# A helical minibinder on the surface of MutT

The starting design was an 86-residue minibinder that laid two helices against the DNA mismatch repair protein MutT of a Bacillus species. All structures and binding effects described here were computed predictions, not measurements.

Target sequence: MSSNNDIREEVSLQKIISFGEQNFGKEYITRPGAYGIIFNTEKNKIAITKHLGKYFLIGGGVEEGETPEDCLRREFLEEAGWYVKIEKYIGTAQRYFYSTNQYEYMHSIGDFYVCQRLEGFTEPIEQDHEICWVEPQQAAGLLFHEHQSWAVKQALELVI

Starting binder: PSEEERREYEEQRAELMEEIRQARQMERAAAREEAEIYEEESENSEASDEEVEQAREERRQLRREFRKERRELWERLEKVMDLLRQ

On the binder's first helix, Arg13 hydrogen-bonded to target Tyr83, while Met17 and Arg21 rested on a target loop bearing Thr122 and Ile125. Binder Arg24 and Arg28 paired with target carboxylates, and binder Tyr38 reached target Tyr103. The second helix presented Arg70 and Arg71 to the target's acidic loop at Glu63 and Glu64, and set Trp74 and Met81 against target Leu77.

Each variant was made from, and compared with, the best design so far, called the parent. Replacements always refer to the binder.

## 1. Arg21→Ala

With Arg21→Ala in place, the target was predicted to be engaged less well than by the parent. The arginine had packed against target Ile125 and hydrogen-bonded to its backbone. A methyl side chain cannot supply that bond, a plausible cost, although the variant yielded no reliable pose to confirm it.

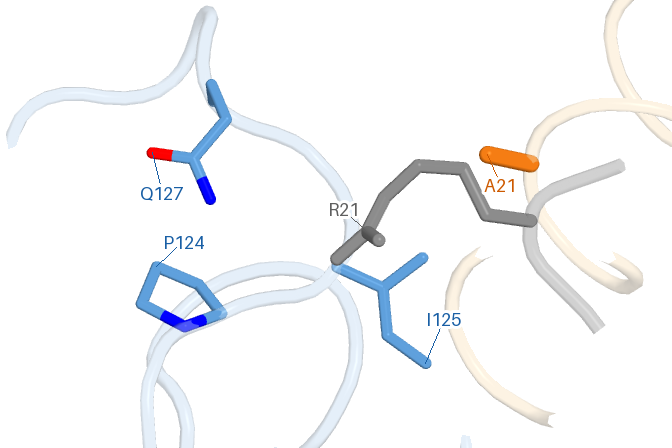
Arg21→Ala beside target Pro124, Ile125 and Gln127, with the old side chain gray, the new one orange and target residues blue. These views use one predicted model apiece and draw its polar contacts as dashes; the text follows the consensus of the predictions, so the two can differ.

## 2. Arg28→Gln/Tyr38→Ala

In silico, Arg28→Gln/Tyr38→Ala left affinity about the same, and the parent was retained. Arg28 had formed a salt bridge with target Glu126, and Tyr38 had leaned on target Tyr103. Neither contact appeared essential, though the variant's placement was uncertain.

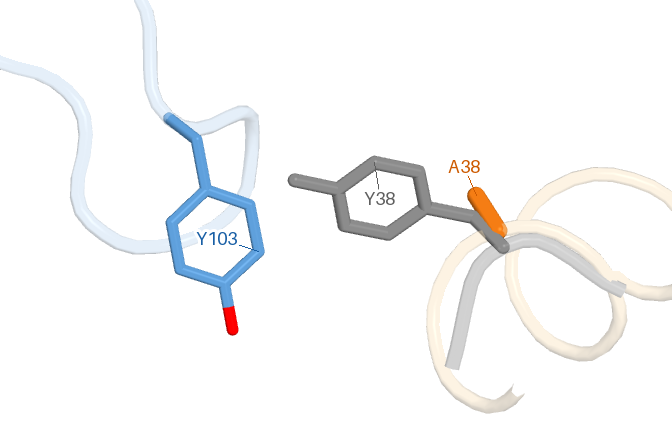
Tyr38→Ala near target Tyr103, with the variant superimposed on the parent's pose.

## 3. Met17→Phe/Arg28→Ser

A binder carrying Met17→Phe/Arg28→Ser was expected to lose affinity. Flexible Met17 had fitted against target Thr122 and Ile125, where a rigid ring may have been awkward, and serine could not reproduce the salt bridge to target Glu126. No dependable pose emerged, and the two effects were not separated.

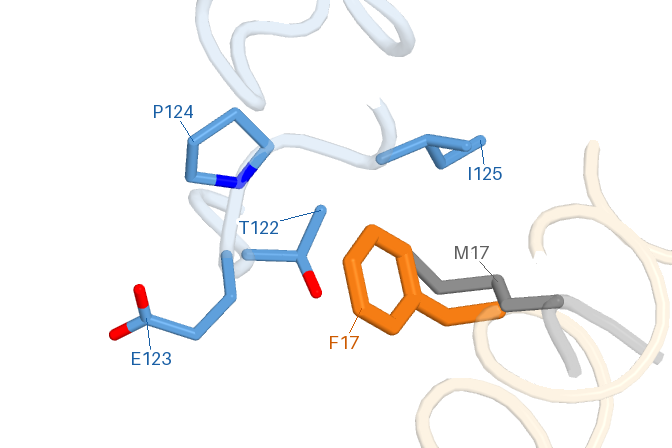
Met17→Phe beside the target loop from Thr122 to Ile125.

## 4. Trp74→Glu

On this prediction, Trp74→Glu made binding weaker. The indole had covered target Arg74 and Leu77. Glutamate might in principle pair with that arginine, but the result suggested that nonpolar surface mattered more here. The new complex could not be modelled with confidence.

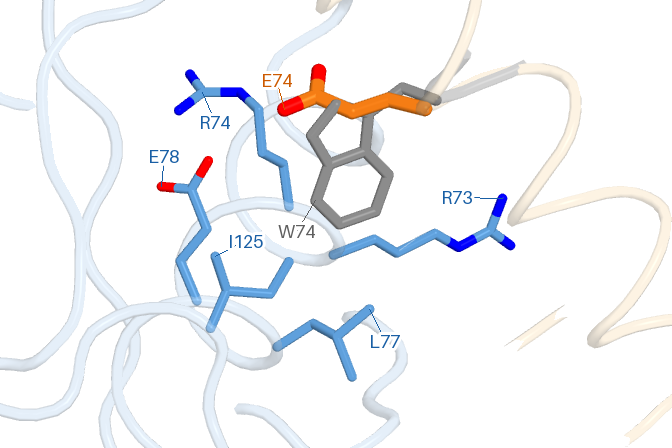
Trp74→Glu among target Arg73, Arg74, Leu77 and Glu78, with the variant overlaid on the parent's pose.

## 5. Arg71→His/Met81→Lys

With Arg71→His/Met81→Lys, modelled engagement fell below the parent's. Arg71 had hydrogen-bonded to the backbone of target Glu64, and Met81 had lain against target Leu77 and Tyr83. Either shorter reach at the acidic loop or a charge on the nonpolar patch could have been responsible, but the pose remained unresolved.

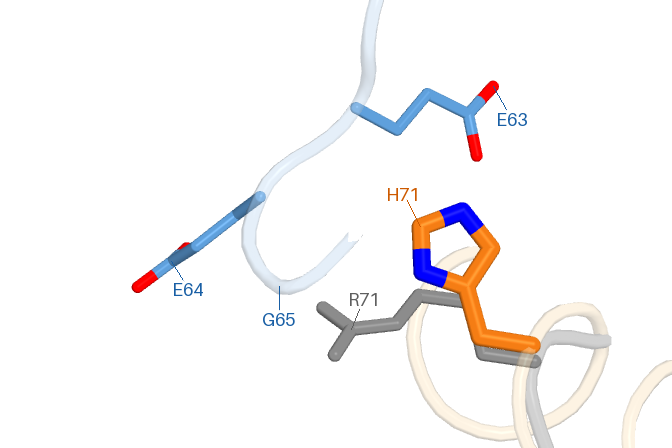
Arg71→His near target Glu63, Glu64 and Gly65, with the variant placed on the parent's pose.

## 6. Arg24→Lys

In silico, Arg24→Lys raised affinity, and the variant became the parent. The arginine had bridged target Glu78 and Glu126 while lying close to the like charge of target Arg74. Lysine kept those salt bridges, packed against both glutamates and avoided the close approach. It probably preserved the attraction with less repulsion.

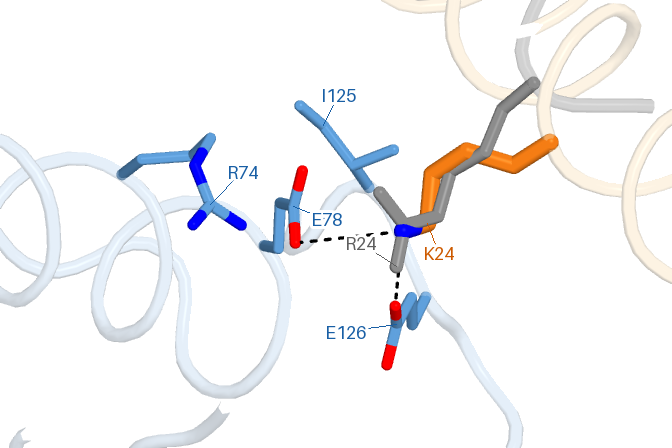
Arg24→Lys among target Arg74, Glu78, Ile125 and Glu126.

## 7. Arg21→Ile/Lys24→Arg

When the binder carried Arg21→Ile/Lys24→Arg, its predicted affinity fell steeply. The pair undid the favorable lysine and removed the side chain that had bonded to the backbone of target Ile125. Both changes probably contributed, given the earlier single replacements, although no trustworthy pose was obtained.

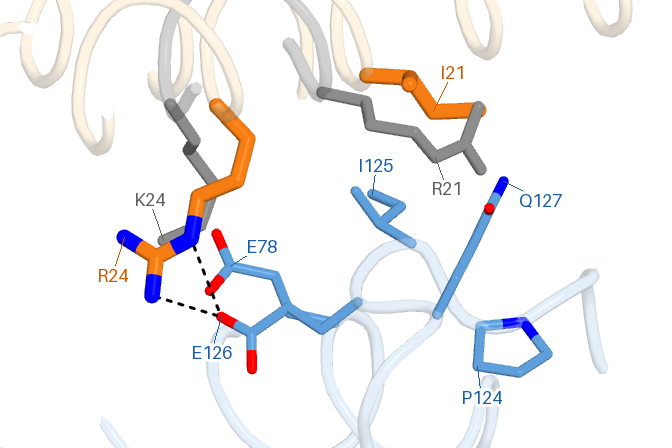
Arg21→Ile/Lys24→Arg beside target Glu78 and the loop from Pro124 to Gln127.

## 8. Tyr38→Leu/Glu39→Arg

By this prediction, Tyr38→Leu/Glu39→Arg made little difference to binding, and the parent stood. Both original residues had packed against target Tyr103, with Glu39 also hydrogen-bonding to it. Their replacements only grazed the ring, suggesting that the old contacts had added little net benefit.

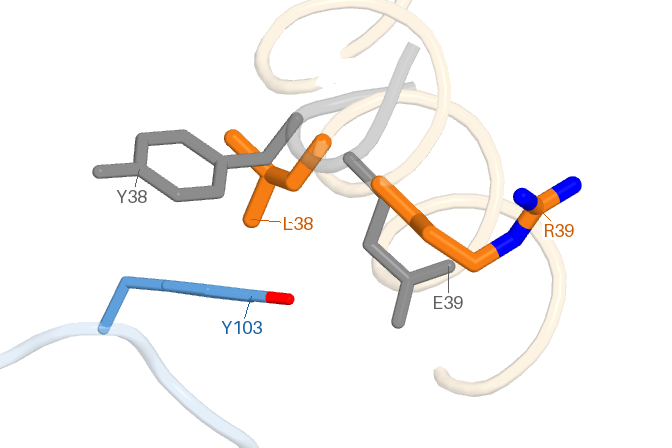
Tyr38→Leu/Glu39→Arg next to target Tyr103.

## 9. Met17→His/Glu78→Phe/Met81→Asn

With Met17→His/Glu78→Phe/Met81→Asn, the target was engaged better in the model, and all three replacements were carried forward. His17 retained the packing against target Thr122 and Ile125, while Asn81 stayed on target Tyr83 but left Leu77. Binder Glu78 had scarcely reached target Arg73, whereas Phe78 lay against both Arg73 and Arg74, as aromatic rings often do with arginines.

Nearby, binder Asp82 gained a salt bridge to target Arg73, and binder Arg85 a hydrogen bond to the backbone of target Glu119, although binder Ile20 and Lys24 lost some packing. No single replacement could be credited.

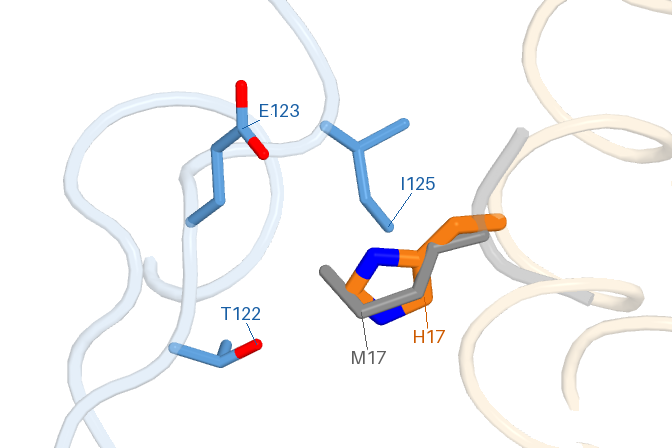
Met17→His beside target Thr122, Glu123 and Ile125.

## 10. Arg13→His/Trp74→Leu

Computed affinity rose with Arg13→His/Trp74→Leu, giving a new parent. His13 kept the hydrogen bond to target Tyr83 and added packing against Thr122. Leu74 touched only target Arg74, whereas tryptophan had also reached Leu77, Glu78 and Ile125.

Binder His17 now bonded to the backbone of target Glu123, and binder Ile20 regained target Ile125, though the salt bridge from binder Asp82 was lost. Together, the smaller side chains may have let the first helix settle against the loop.

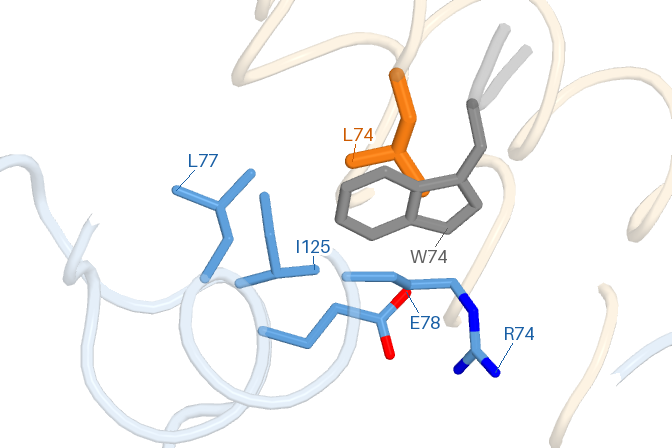
Trp74→Leu among target Arg74, Leu77, Glu78 and Ile125.

## 11. Asn81→Leu/Arg85→Lys

A binder bearing Asn81→Leu/Arg85→Lys was expected to have lower affinity. Although more hydrophobic, leucine failed to hold the asparagine's contact with target Tyr83. Lys85 merely brushed target Leu118 and Glu119, without the arginine's backbone hydrogen bond. Either loss could have loosened this end of the helix.

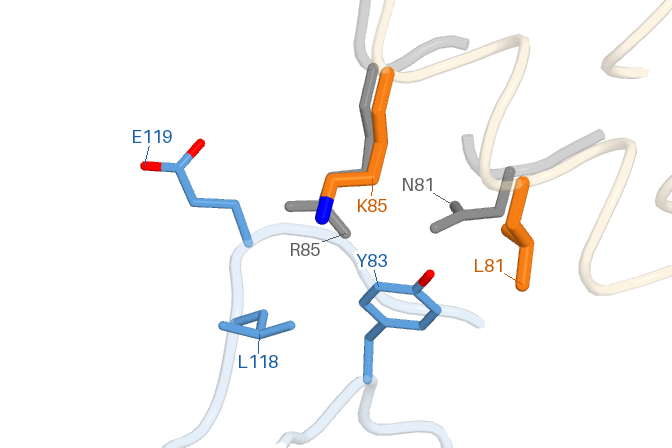
Asn81→Leu/Arg85→Lys near target Tyr83, Leu118 and Glu119.

## 12. Arg21→His/Tyr38→Trp/Leu74→Gln

On this prediction, Arg21→His/Tyr38→Trp/Leu74→Gln made binding much weaker. Position 21 hardly touched target Ile125 before or after, and Trp38 lost hold of target Tyr103. Gln74 stayed against target Arg74 and even hydrogen-bonded to target Glu78, while binder Arg71 lost a salt bridge to target Glu66. The new bond may not have repaid the cost of stripping water from an amide, but the contacts did not fully explain so large a decline.

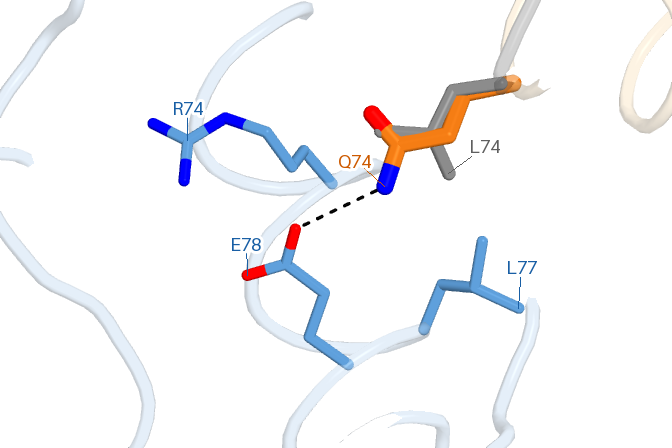
Leu74→Gln beside target Arg74, Leu77 and Glu78.

## 13. Tyr38→Arg/Arg70→His/Asn81→Gly

With Tyr38→Arg/Arg70→His/Asn81→Gly, predicted engagement was poorer, and the binder adopted a different pose. Arg38 and His70 made no stable contact, giving up, respectively, packing against target Tyr103 and salt bridges to target Glu63 and Glu78. Gly81 only skimmed target Tyr83. Glycine also tends to destabilize helices, but the cause could not be localized.

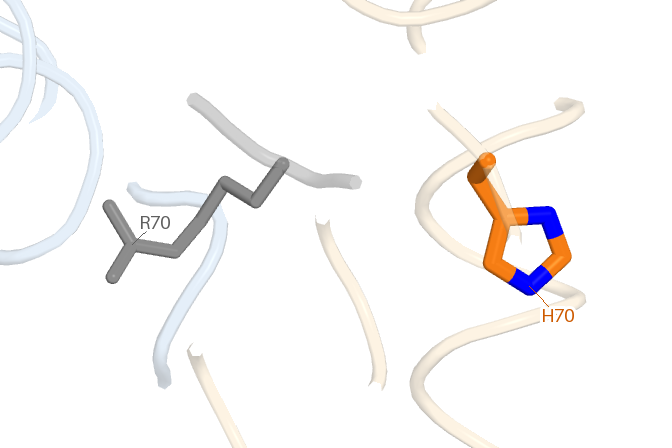
Arg70→His, with the parent superimposed on the variant's pose and no target residue near enough to draw.

## 14. Arg70→Gln

In silico, Arg70→Gln left affinity essentially unaltered and was not adopted. Glutamine surrendered the salt bridges to target Glu63 and Glu78, but also removed a positive charge near target Arg74. Lost attraction and relieved repulsion may have roughly cancelled, so losing these bridges alone was unlikely to explain the preceding variant.

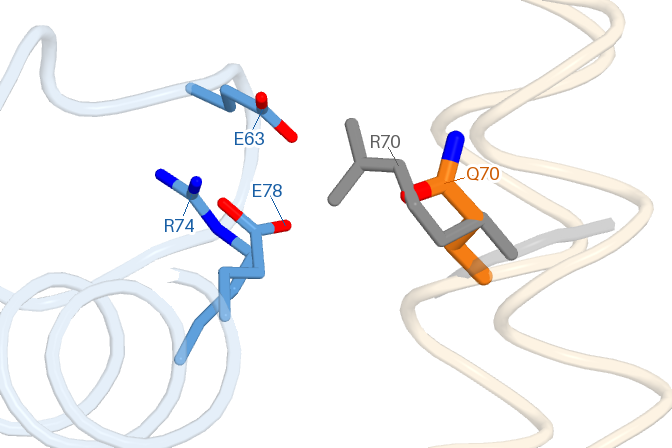
Arg70→Gln near target Glu63, Arg74 and Glu78.

## 15. Arg28→Lys

When the binder carried Arg28→Lys, its computed affinity held about steady, and the parent was kept. In this parent, arginine paired with target Glu126 and Asp128, whereas lysine retained only Asp128. As with the earlier glutamine, the bridge from this position to target Glu126 seemed dispensable.

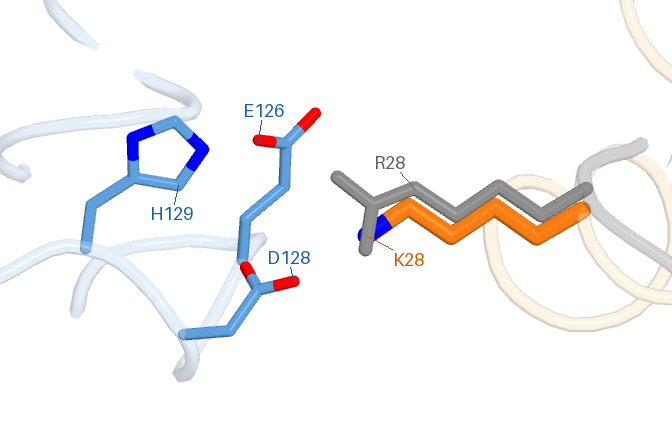
Arg28→Lys beside target Glu126, Asp128 and His129.

## 16. Arg21→Asn/Arg67→Tyr

As modelled, Arg21→Asn/Arg67→Tyr made binding far weaker. Position 21 remained in marginal contact with target Ile125. Tyr67 packed against target Glu63 and bonded to the backbone of Glu64, but forfeited the salt bridge to Glu63. Binder Arg71 also lost its bridges to target Glu63 and Glu66. Poorer charge pairing with the acidic loop was a likely cause, though a contribution from position 21 could not be excluded.

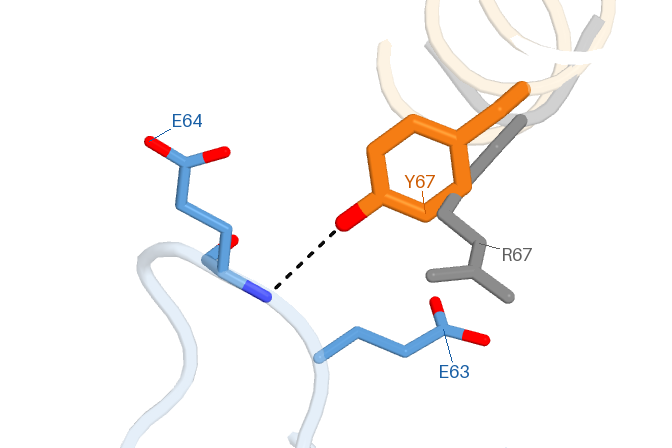
Arg67→Tyr beside target Glu63 and Glu64.

## 17. Tyr38→Lys/Ser42→His

With Tyr38→Lys/Ser42→His in place, the target was predicted to be engaged better than by the parent, and both replacements were kept. Tyr38 had simply rested on target Tyr103. Lysine preserved that contact, hydrogen-bonded to the backbone of target Gln102 and formed a salt bridge with target Glu104, a site suited to a long aliphatic chain with a charged tip. His42 added packing against target Tyr103, where serine had made no lasting contact. Either or both could have produced the gain.

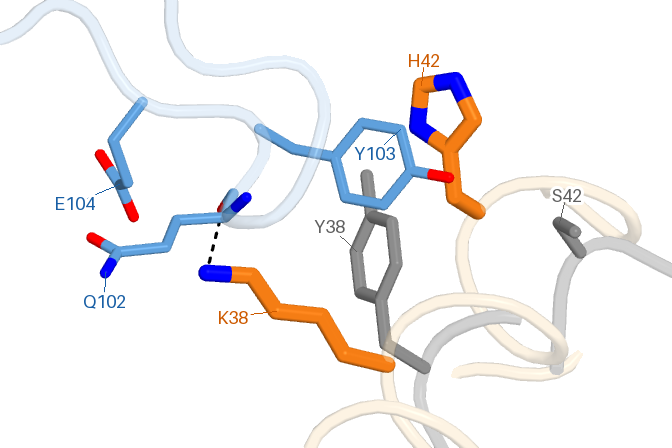
Tyr38→Lys/Ser42→His beside target Gln102, Tyr103 and Glu104.

## What the target asked of a binder

Variant 17 was the best design overall, predicted to bind far better than the start. It carried Arg13→His/Met17→His/Arg24→Lys/Tyr38→Lys/Ser42→His/Trp74→Leu/Glu78→Phe/Met81→Asn.

Final binder: PSEEERREYEEQHAELHEEIRQAKQMERAAAREEAEIKEEEHENSEASDEEVEQAREERRQLRREFRKERRELLERLFKVNDLLRQ

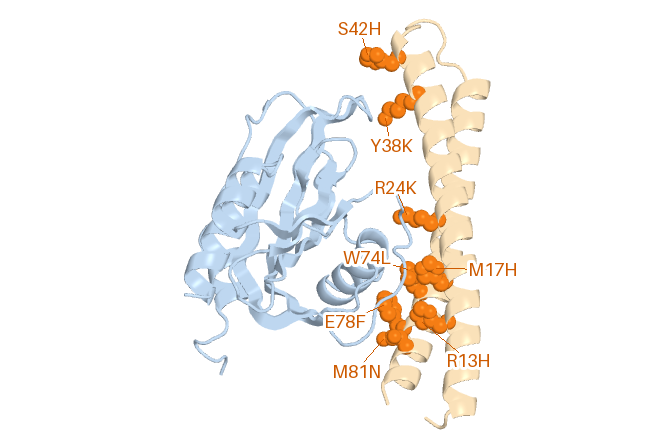
The whole final complex, with the target pale blue, the binder pale orange and side chains that differ from the start as orange spheres.

The predictions favored positive side chains facing the target's acidic patches: binder Lys24 between target Glu78 and Glu126, binder Arg67 and Arg71 at the loop around target Glu63, and binder Lys38 beside target Glu104. Only the lysine at 24 was shown to help on its own. Binder positions 28 and 70 tolerated change despite their salt bridges.

For packing, the favored designs set binder His13, His17 and Ile20 along the target loop from Thr122 to Ile125, and binder His42 on target Tyr103. On the second helix, nonpolar Leu74 and Phe78 covered target Arg73, Arg74 and Leu77, while Asn81 touched target Tyr83 and Arg85 bonded to the backbone of target Glu119.

The predictions argued against glutamate or glutamine at binder position 74, lysine, leucine or glycine at 81, and loss of charge at 67, though most of that evidence came from combined replacements. They also favored keeping binder Arg21: every variant that replaced it fared worse, even when its faint contact with the target offered no explanation.